The target is a DUF4265 domain-containing protein from Micromonosporaceae.

Target sequence: MTEPTYVVHSEPAGWPAPLRKAYVSVEHKLPGHVEELWLSDLGEGLARIVCVPFWTDGLARHDVVALDPAGGPIRVHERSGHRVLRVLFTPTAPTGLTEALVPVAEFDGIPHEHWGDRFIVFDIAPSTDPQGLVYSLDKLKAEGHLFWEWGD

Starting binder sequence: SREELIEEGREIFEEEVGFEDDGDDVTAEELKELIKKLKEELEERDEEGDKNVVRIAYAIIFFLIVLLKKNLPNEKGFDDLLQEISKIYNKFVK

Predicted complex (target, then binder):
Amino acid sequence: MTEPTYVVHSEPAGWPAPLRKAYVSVEHKLPGHVEELWLSDLGEGLARIVCVPFWTDGLARHDVVALDPAGGPIRVHERSGHRVLRVLFTPTAPTGLTEALVPVAEFDGIPHEHWGDRFIVFDIAPSTDPQGLVYSLDKLKAEGHLFWEWGD
Amino acid sequence: SREELIEEGREIFEEEVGFEDDGDDVTAEELKELIKKLKEELEERDEEGDKNVVRIAYAIIFFLIVLLKKNLPNEKGFDDLLQEISKIYNKFVK
Repeated sequence: MTEPTYVVHSEPAGWPAPLRKAYVSVEHKLPGHVEELWLSDLGEGLARIVCVPFWTDGLARHDVVALDPAGGPIRVHERSGHRVLRVLFTPTAPTGLTEALVPVAEFDGIPHEHWGDRFIVFDIAPSTDPQGLVYSLDKLKAEGHLFWEWGD
Repeated sequence: SREELIEEGREIFEEEVGFEDDGDDVTAEELKELIKKLKEELEERDEEGDKNVVRIAYAIIFFLIVLLKKNLPNEKGFDDLLQEISKIYNKFVK
């Protein structure tokens, strides 16, 4: 059995310590990879996702998951209503376009995380209107600079 | 707040480079020239140690985003303006 490559997040601030981690296979998107998600313990075998998932489908920040005491897969207990926008820039995109999306998202109060130089995920709260960000993404996609998708 | 930054940015564009937000079309090329002048002003303030440089940069960026959302009718210059926003953000905010 070969060791997986881990997709990792910086430790989120503002949550009661210690945070715990869950490991989710993302083999279907990135062969050989496992995403390491940060969780804030809620007790009673439940935890809240406190990072913005990069590759894991069907999970979002603030979702509540059930932990398996035997170390099996986590399971969605309650969806938060948050959604993830995933953005991957092509290698030929002009330098700096990745970072231009940050103030565009900040204008609408949308948090983000980076994975590498060309991959950004955005945390879309249920109360947030993402239309400005999506407009920018569609314009850049039409120019061939990026691909984007919802992470549902 | 976002609205305070937008209004501050509007005032900066009017006072420092003479831009009037009166609903008329503005080209990306015209905006790039105005941005060049504002970047020079930001550079000068940054060198002088002005404490407000980050806020002024955010105000300029937020007003540019308003203009992108409402006044640029085509894809010409969209990429160029995002790159100018990126340069301001990276230099003065990040």

All structures here are computed, and every effect on binding is judged from those models rather than measured.

## Candidate 1: Phe62Ile/Asp79Gln

Phe62Ile/Asp79Gln is a far poorer predicted binder than the starting design, which serves as the first baseline. In that design, Phe62 on the binder's helix 3 rests against the target's Phe107. Asp79, on helix 4, hydrogen bonds to the target's His145 but sits near the like-charged Glu143. The candidate cannot be placed reliably on the target, so its new contacts are unknown. Losing an aromatic partner for Phe107 may be costly, but the two mutations cannot be separated.

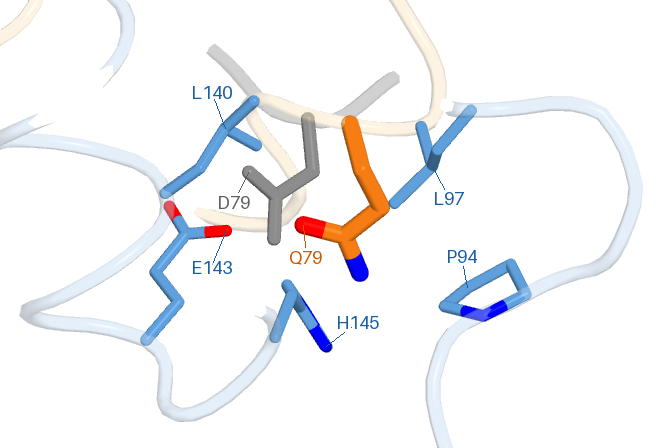
Asp79Gln near the target's Leu97, Glu143 and His145, with the old side chain in gray, the new one in orange and target residues in blue. In every panel, a dashed line is a polar contact in that particular model; the text counts only contacts that most of the models share.

## Candidate 2: Arg2Tyr/Leu82Gln

The pair Arg2Tyr/Leu82Gln is predicted to impair binding severely. Arg2, on helix 1, lies against the target's Phe107, hydrogen bonds to its backbone and forms a salt bridge with Asp108. Leu82, on helix 4, meets a nonpolar patch made of the target's Leu97, Ala100 and Leu140. The model settles on no trustworthy arrangement for the candidate. Tyrosine cannot supply the salt bridge and glutamine brings a polar amide to an oily surface, so either could be responsible.

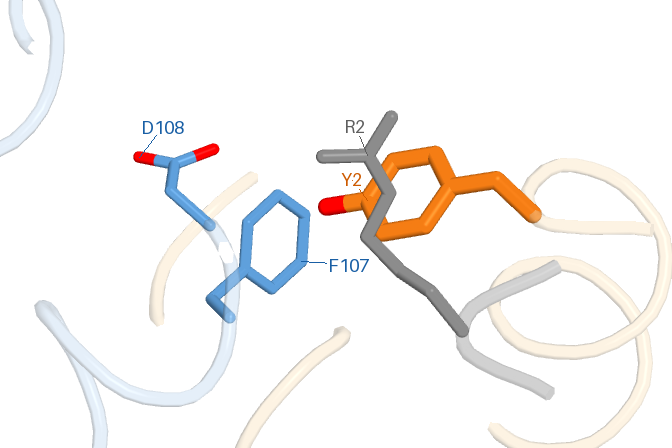
Arg2Tyr laid onto the baseline's pose, beside the target's Phe107 and Asp108.

## Candidate 3: Asp79Ala

Asp79Ala is a better predicted binder. Alanine gives up the hydrogen bond to the target's His145, but removes the negative charge beside Glu143 and touches Leu97. The backbones of binder residues 78 and 79 now both hydrogen bond to Glu143. This suits the start of a helix, where free backbone NH groups can readily accept a nearby carboxylate, and relief of the repulsion probably allows the approach.

Elsewhere, the binder's Gln83 gains a hydrogen bond to the backbone of the target's Thr95, and Tyr89 gains one to Glu106. On helix 3, Ile61 and Ile65 lose the target's Pro103, and Ile65 also loses Val104. The candidate becomes the baseline.

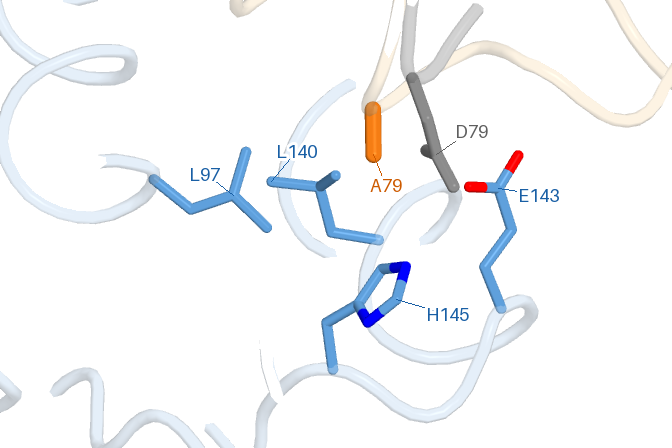
Asp79Ala with the target's Leu97, Leu140, Glu143 and His145.

## Candidate 4: Ser86Leu

With Ser86Leu, the design is a much poorer predicted binder. Ser86, on helix 4, sits against the target's Ala100, and leucine reaches both Ala100 and Glu99. The added contact does not explain the loss. One possibility is that the helices lie too close here to take a large side chain comfortably. Serine stays.

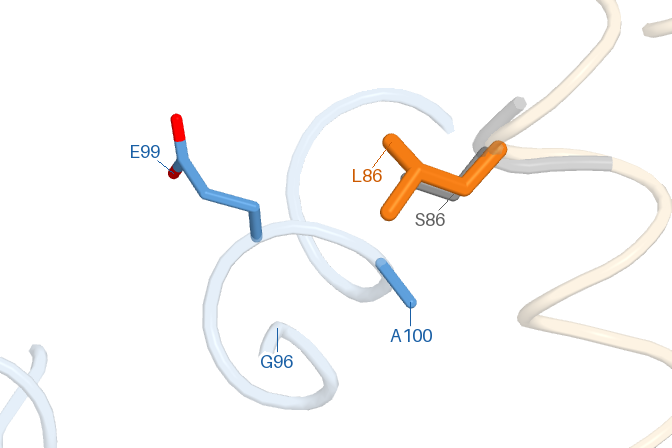
Ser86Leu facing the target's Gly96, Glu99 and Ala100.

## Candidate 5: Ile65Val

Ile65Val is predicted to impair binding. Both residues contact the target's Phe107 from helix 3, so the partner is unchanged. Valine is one carbon smaller and may fill the space beside the ring less completely. The baseline keeps isoleucine.

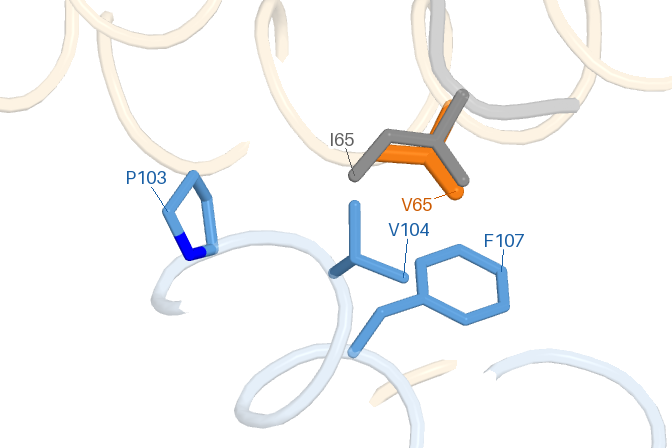
Ile65Val next to the target's Pro103, Val104 and Phe107.

## Candidate 6: Gly77Ala/Tyr89Phe

Together, Gly77Ala/Tyr89Phe make a poorer predicted binder. Gly77, in the loop before helix 4, forms a backbone hydrogen bond to the target's Glu143, whereas alanine holds no lasting contact. Glycine may permit a backbone shape that alanine resists. On helix 4, Phe89 preserves the tyrosine's contacts with the target's Val102, Pro103 and Glu106, but lacks the hydroxyl that bonds to Glu106. Each mutation costs a hydrogen bond, and their shares of the loss are unknown.

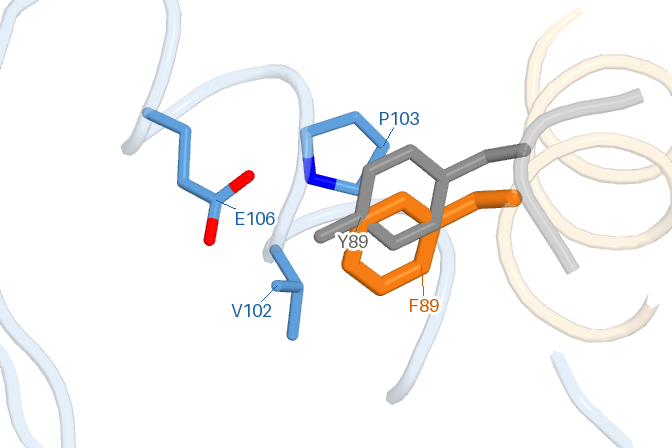
Tyr89Phe against the target's Val102, Pro103 and Glu106.

## Candidate 7: Glu75Val/Leu82Gly

Glu75Val/Leu82Gly is predicted to impair binding greatly. The binder's loop residue Glu75 only grazes the target's Lys139 and Glu143, while Leu82 leans on Leu140. No dependable complex emerges for the candidate. Glycine removes a nonpolar side chain and tends to destabilize helices, which makes it the likelier cause, although it is not tested alone.

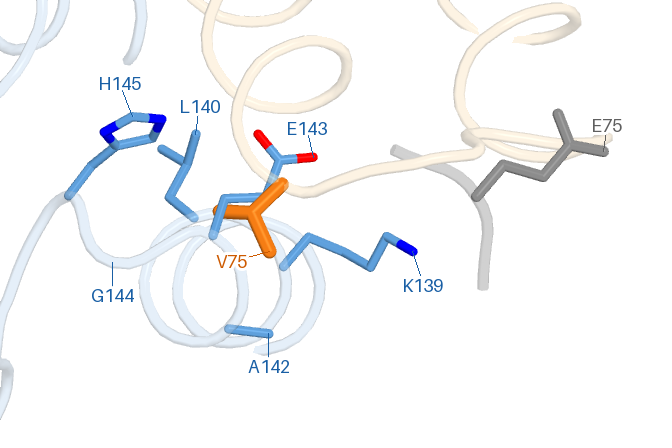
Glu75Val laid onto the baseline's pose, near the target's Lys139, Glu143 and His145.

## Candidate 8: Ala79Leu

Ala79Leu gives a poorer predicted binder. Leucine still touches the target's Leu97, but the backbone hydrogen bonds from binder residues 78 and 79 to Glu143 disappear. The binder's Gln83 also loses Thr95 and Leu97. Several new contacts fail to compensate: Ile65 with the target's Pro103, a salt bridge from Glu75 to Lys139, and a hydrogen bond from Ser86 to the Gly96 backbone. Position 79 seems to need smallness as well as neutrality for the helix to approach Glu143.

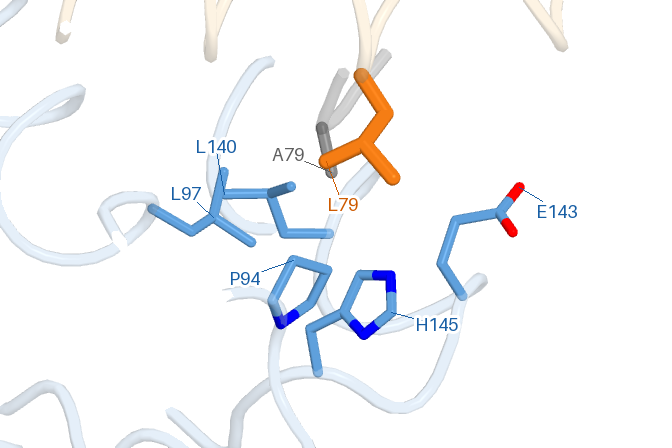
Ala79Leu among the target's Pro94, Leu97, Leu140 and Glu143.

## Candidate 9: Lys69Val/Tyr89Arg

The Lys69Val/Tyr89Arg candidate is a far poorer predicted binder. On helix 3, Lys69 touches the target's Gly132, and valine touches Tyr135 instead. Arg89 turns the tyrosine's hydrogen bond with the target's Glu106 into a salt bridge and keeps Pro103, but loses Val102. The binder's Ile65 regains Pro103, while Tyr58 loses its hydrogen bond to Glu106 and Lys94 its salt bridge with Glu99. The new charge pair may be a poor trade for those interactions and the ring's packing, though Val69 could also contribute.

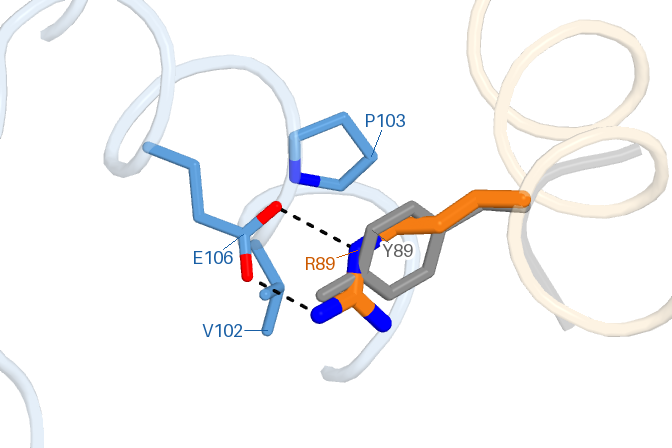
Tyr89Arg beside the target's Val102, Pro103 and Glu106.

## Candidate 10: Ile65Tyr/Phe78His

Ile65Tyr/Phe78His is predicted to impair binding heavily. In the baseline, Ile65 contacts the target's Phe107. Phe78, on helix 4, spreads across the target's Tyr135, Ser136, Lys139 and Leu140 while its backbone bonds to Glu143. The candidate's placement is too uncertain to read contacts from. Tyrosine may crowd Phe107, and the smaller, more polar histidine may cover the second patch poorly.

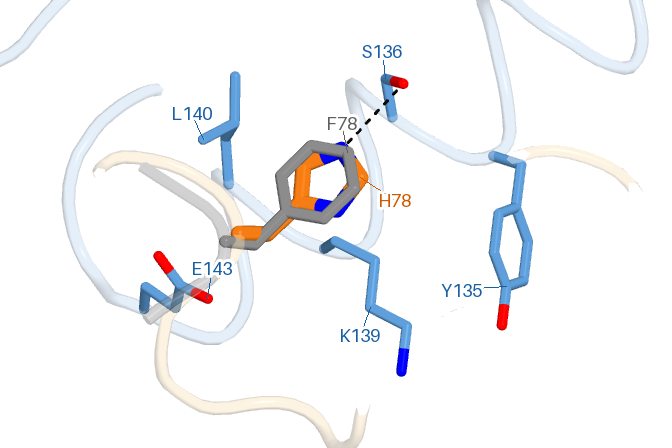
Phe78His with the target's Tyr135, Ser136, Lys139, Leu140 and Glu143.

## Candidate 11: Leu68Pro

Leu68Pro yields a much poorer predicted binder. Leu68, on helix 3, only brushes the target's Tyr135, yet with proline the model finds no convincing complex. So slight a contact is unlikely to account for this. Proline lacks the backbone NH that a helix needs, and probably distorts the segment carrying the neighboring interface residues.

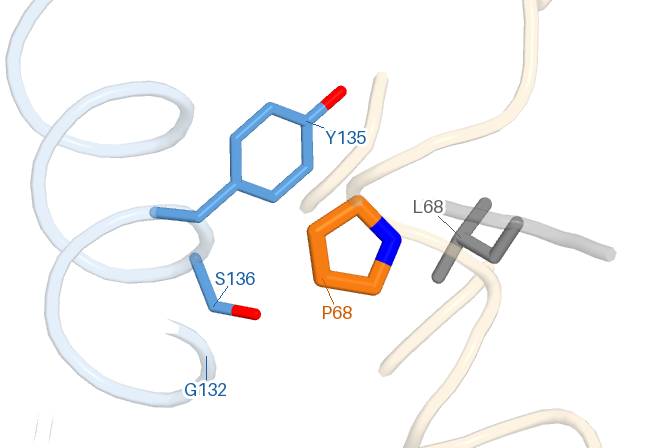
Leu68Pro laid onto the baseline's pose, near the target's Gly132, Tyr135 and Ser136.

## Candidate 12: Glu75Asn

Glu75Asn leaves predicted binding about the same. Like glutamate, asparagine at this loop position makes only glancing contact with the target's Lys139 and Glu143. The charge appears to matter little, and the baseline retains Glu75.

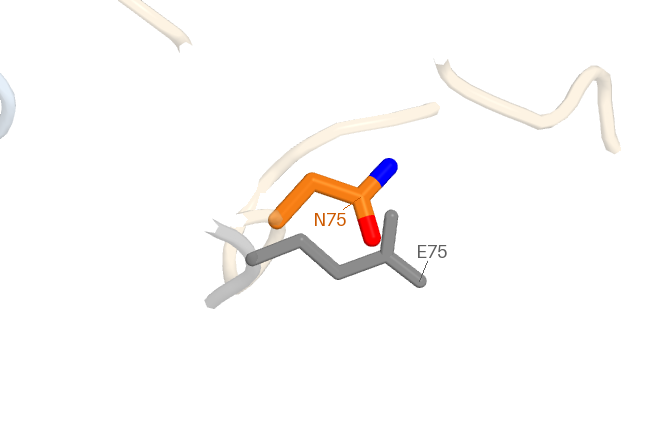
Glu75Asn, with no target residue close enough to be drawn.

## Candidate 13: Tyr58Phe/Ile65Leu

Combining Tyr58Phe/Ile65Leu is predicted to impair binding sharply. Both positions are on helix 3. Without its hydroxyl, residue 58 loses the hydrogen bond to the target's Glu106 and hardly reaches that residue. Leu65 keeps the target's Phe107 and adds Val104. The missing hydrogen bond is a plausible cause, but leucine's different branching might also fit badly despite its extra contact.

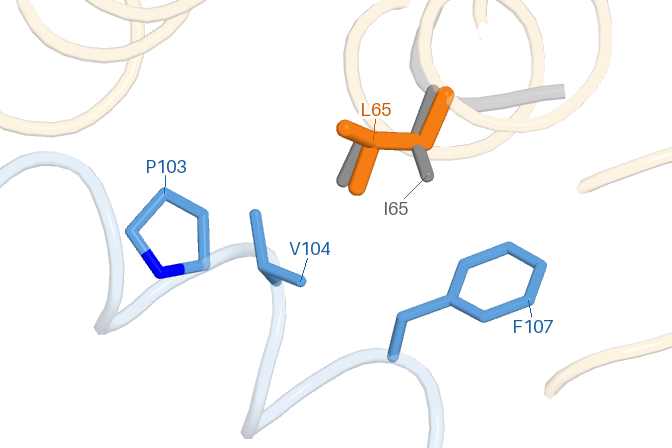
Ile65Leu facing the target's Pro103, Val104 and Phe107.

## Candidate 14: Arg2Lys/Gln83Leu

Arg2Lys/Gln83Leu is predicted to improve binding. Lys2 preserves the contact with the target's Phe107 and the salt bridge with Asp108, though not the hydrogen bond to the Phe107 backbone. On helix 4, Leu83 gives up glutamine's hydrogen bond to the backbone of the target's Thr95 and lies against Gly96 as well as Leu97. A nonpolar side chain plausibly suits this surface, but neither mutation is tested alone. Both enter the baseline.

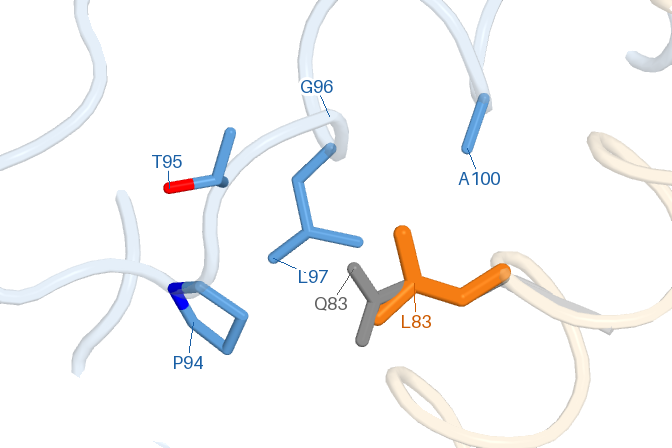
Gln83Leu beside the target's Pro94, Thr95, Gly96 and Leu97.

## Candidate 15: Lys69Tyr

With Lys69Tyr, predicted binding is essentially unchanged. In the current baseline, Lys69 forms a salt bridge with the target's Asp108 and lies along Gly132 and Tyr135. Tyrosine keeps those last two contacts and replaces the salt bridge with hydrogen bonds to Ser136 and the Gly132 backbone. The exchange appears roughly even, and it is not carried forward.

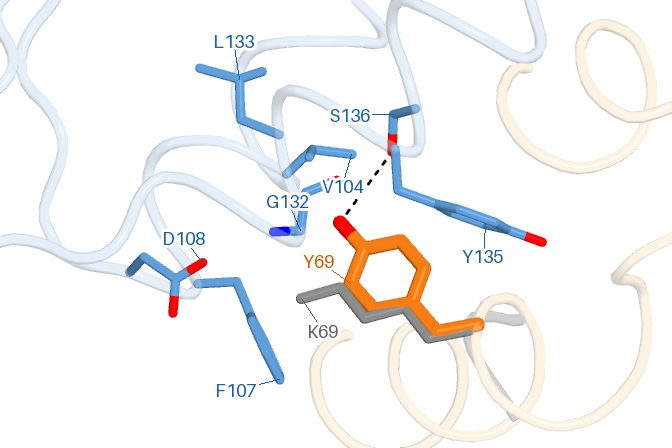
Lys69Tyr among the target's Asp108, Gly132, Tyr135 and Ser136.

## Candidate 16: Glu8Ile/Lys69Tyr

Glu8Ile/Lys69Tyr is neither a better nor a poorer predicted binder. Position 8, on helix 1, has no persistent contact with the target as either residue. Tyr69 again loses the salt bridge to the target's Asp108, touches Gly132 and Tyr135, and bonds to the Gly132 backbone. The Ser136 bond is absent this time, while the backbone of the binder's Leu72 gains one to Tyr135. Ile8 seems to add nothing, and the baseline stands.

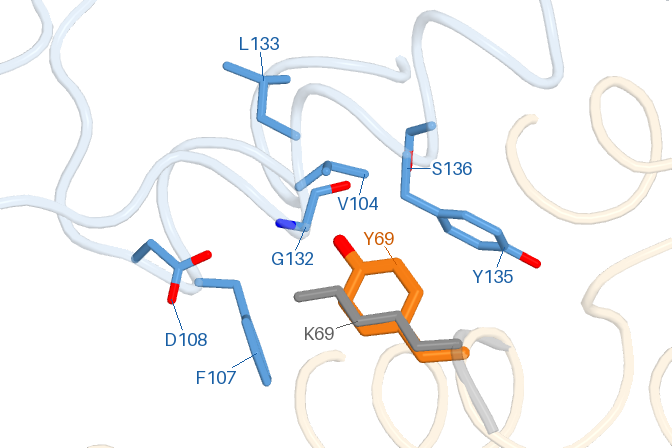
Lys69Tyr in the double mutant, with the target's Asp108, Gly132, Tyr135 and Ser136.

## Candidate 17: Lys69Arg/Asn74Glu

Lys69Arg/Asn74Glu makes a better predicted binder. Arginine retains lysine's salt bridge with the target's Asp108 and its contacts with Gly132 and Tyr135. It adds a contact with Phe107 and a hydrogen bond to the Gly132 backbone, so its broad guanidinium group may combine what lysine and tyrosine offer separately.

In the binder's loop, Asn74 scarcely reaches the target's Lys139, whereas Glu74 bonds to it through its own backbone. The binder's Lys2 also gains a hydrogen bond to the Phe107 backbone, and Tyr58 settles against Glu106. The gain cannot be assigned to one mutation, and both are kept.

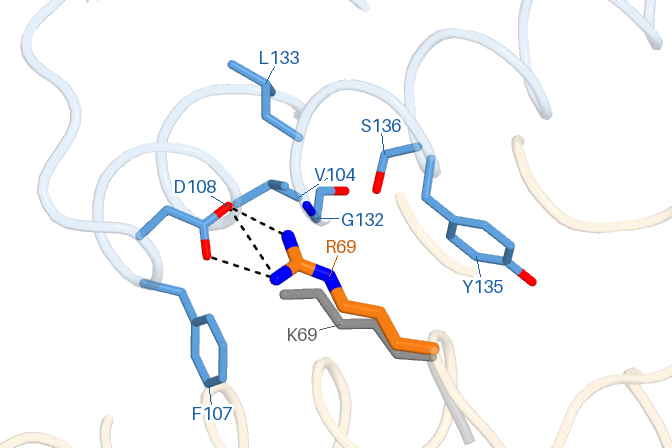
Lys69Arg with the target's Phe107, Asp108, Gly132 and Tyr135.

## What the predictions favor

Candidate 17 is the best design overall, a far better predicted binder than the start, with a confidently modelled interface. It carries Arg2Lys/Lys69Arg/Asn74Glu/Asp79Ala/Gln83Leu.

Final binder sequence: SKEELIEEGREIFEEEVGFEDDGDDVTAEELKELIKKLKEELEERDEEGDKNVVRIAYAIIFFLIVLLRKNLPEEKGFADLLLEISKIYNKFVK

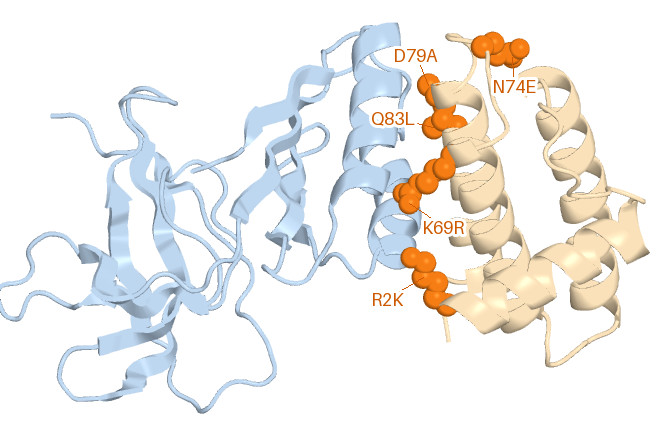
The whole final complex, with the target in pale blue, the binder in pale orange and the side chains that differ from the start as orange spheres.

Around the target's Phe107, the predictions favor a nonpolar cluster from the binder's Ile6, Phe62, Ile65 and Val66, with isoleucine preferred to valine at 65. Long, positive side chains at binder positions 2 and 69 flank the ring and suit the neighboring Asp108, although tyrosine matches lysine at 69. Tyrosines at 58 and 89 supply hydroxyls for the target's Glu106.

Along helix 4, the favored pattern is an aromatic Phe78 over the target's Ser136, Lys139 and Leu140, with Leu82 against Leu140 and Leu83 against Pro94, Gly96 and Leu97. Small residues do best at binder position 86, facing Ala100, and at 79, where alanine appears to let the backbone of residues 77 to 79 bond to the target's Glu143.

Single mutations argue against a negative charge at 79, bulk at 79 or 86, and proline within helix 3. Paired mutations suggest, less certainly, that it is unwise to remove either tyrosine hydroxyl, replace Gly77, or give up the nonpolar side chains at 62, 78 and 82 for smaller or more polar ones.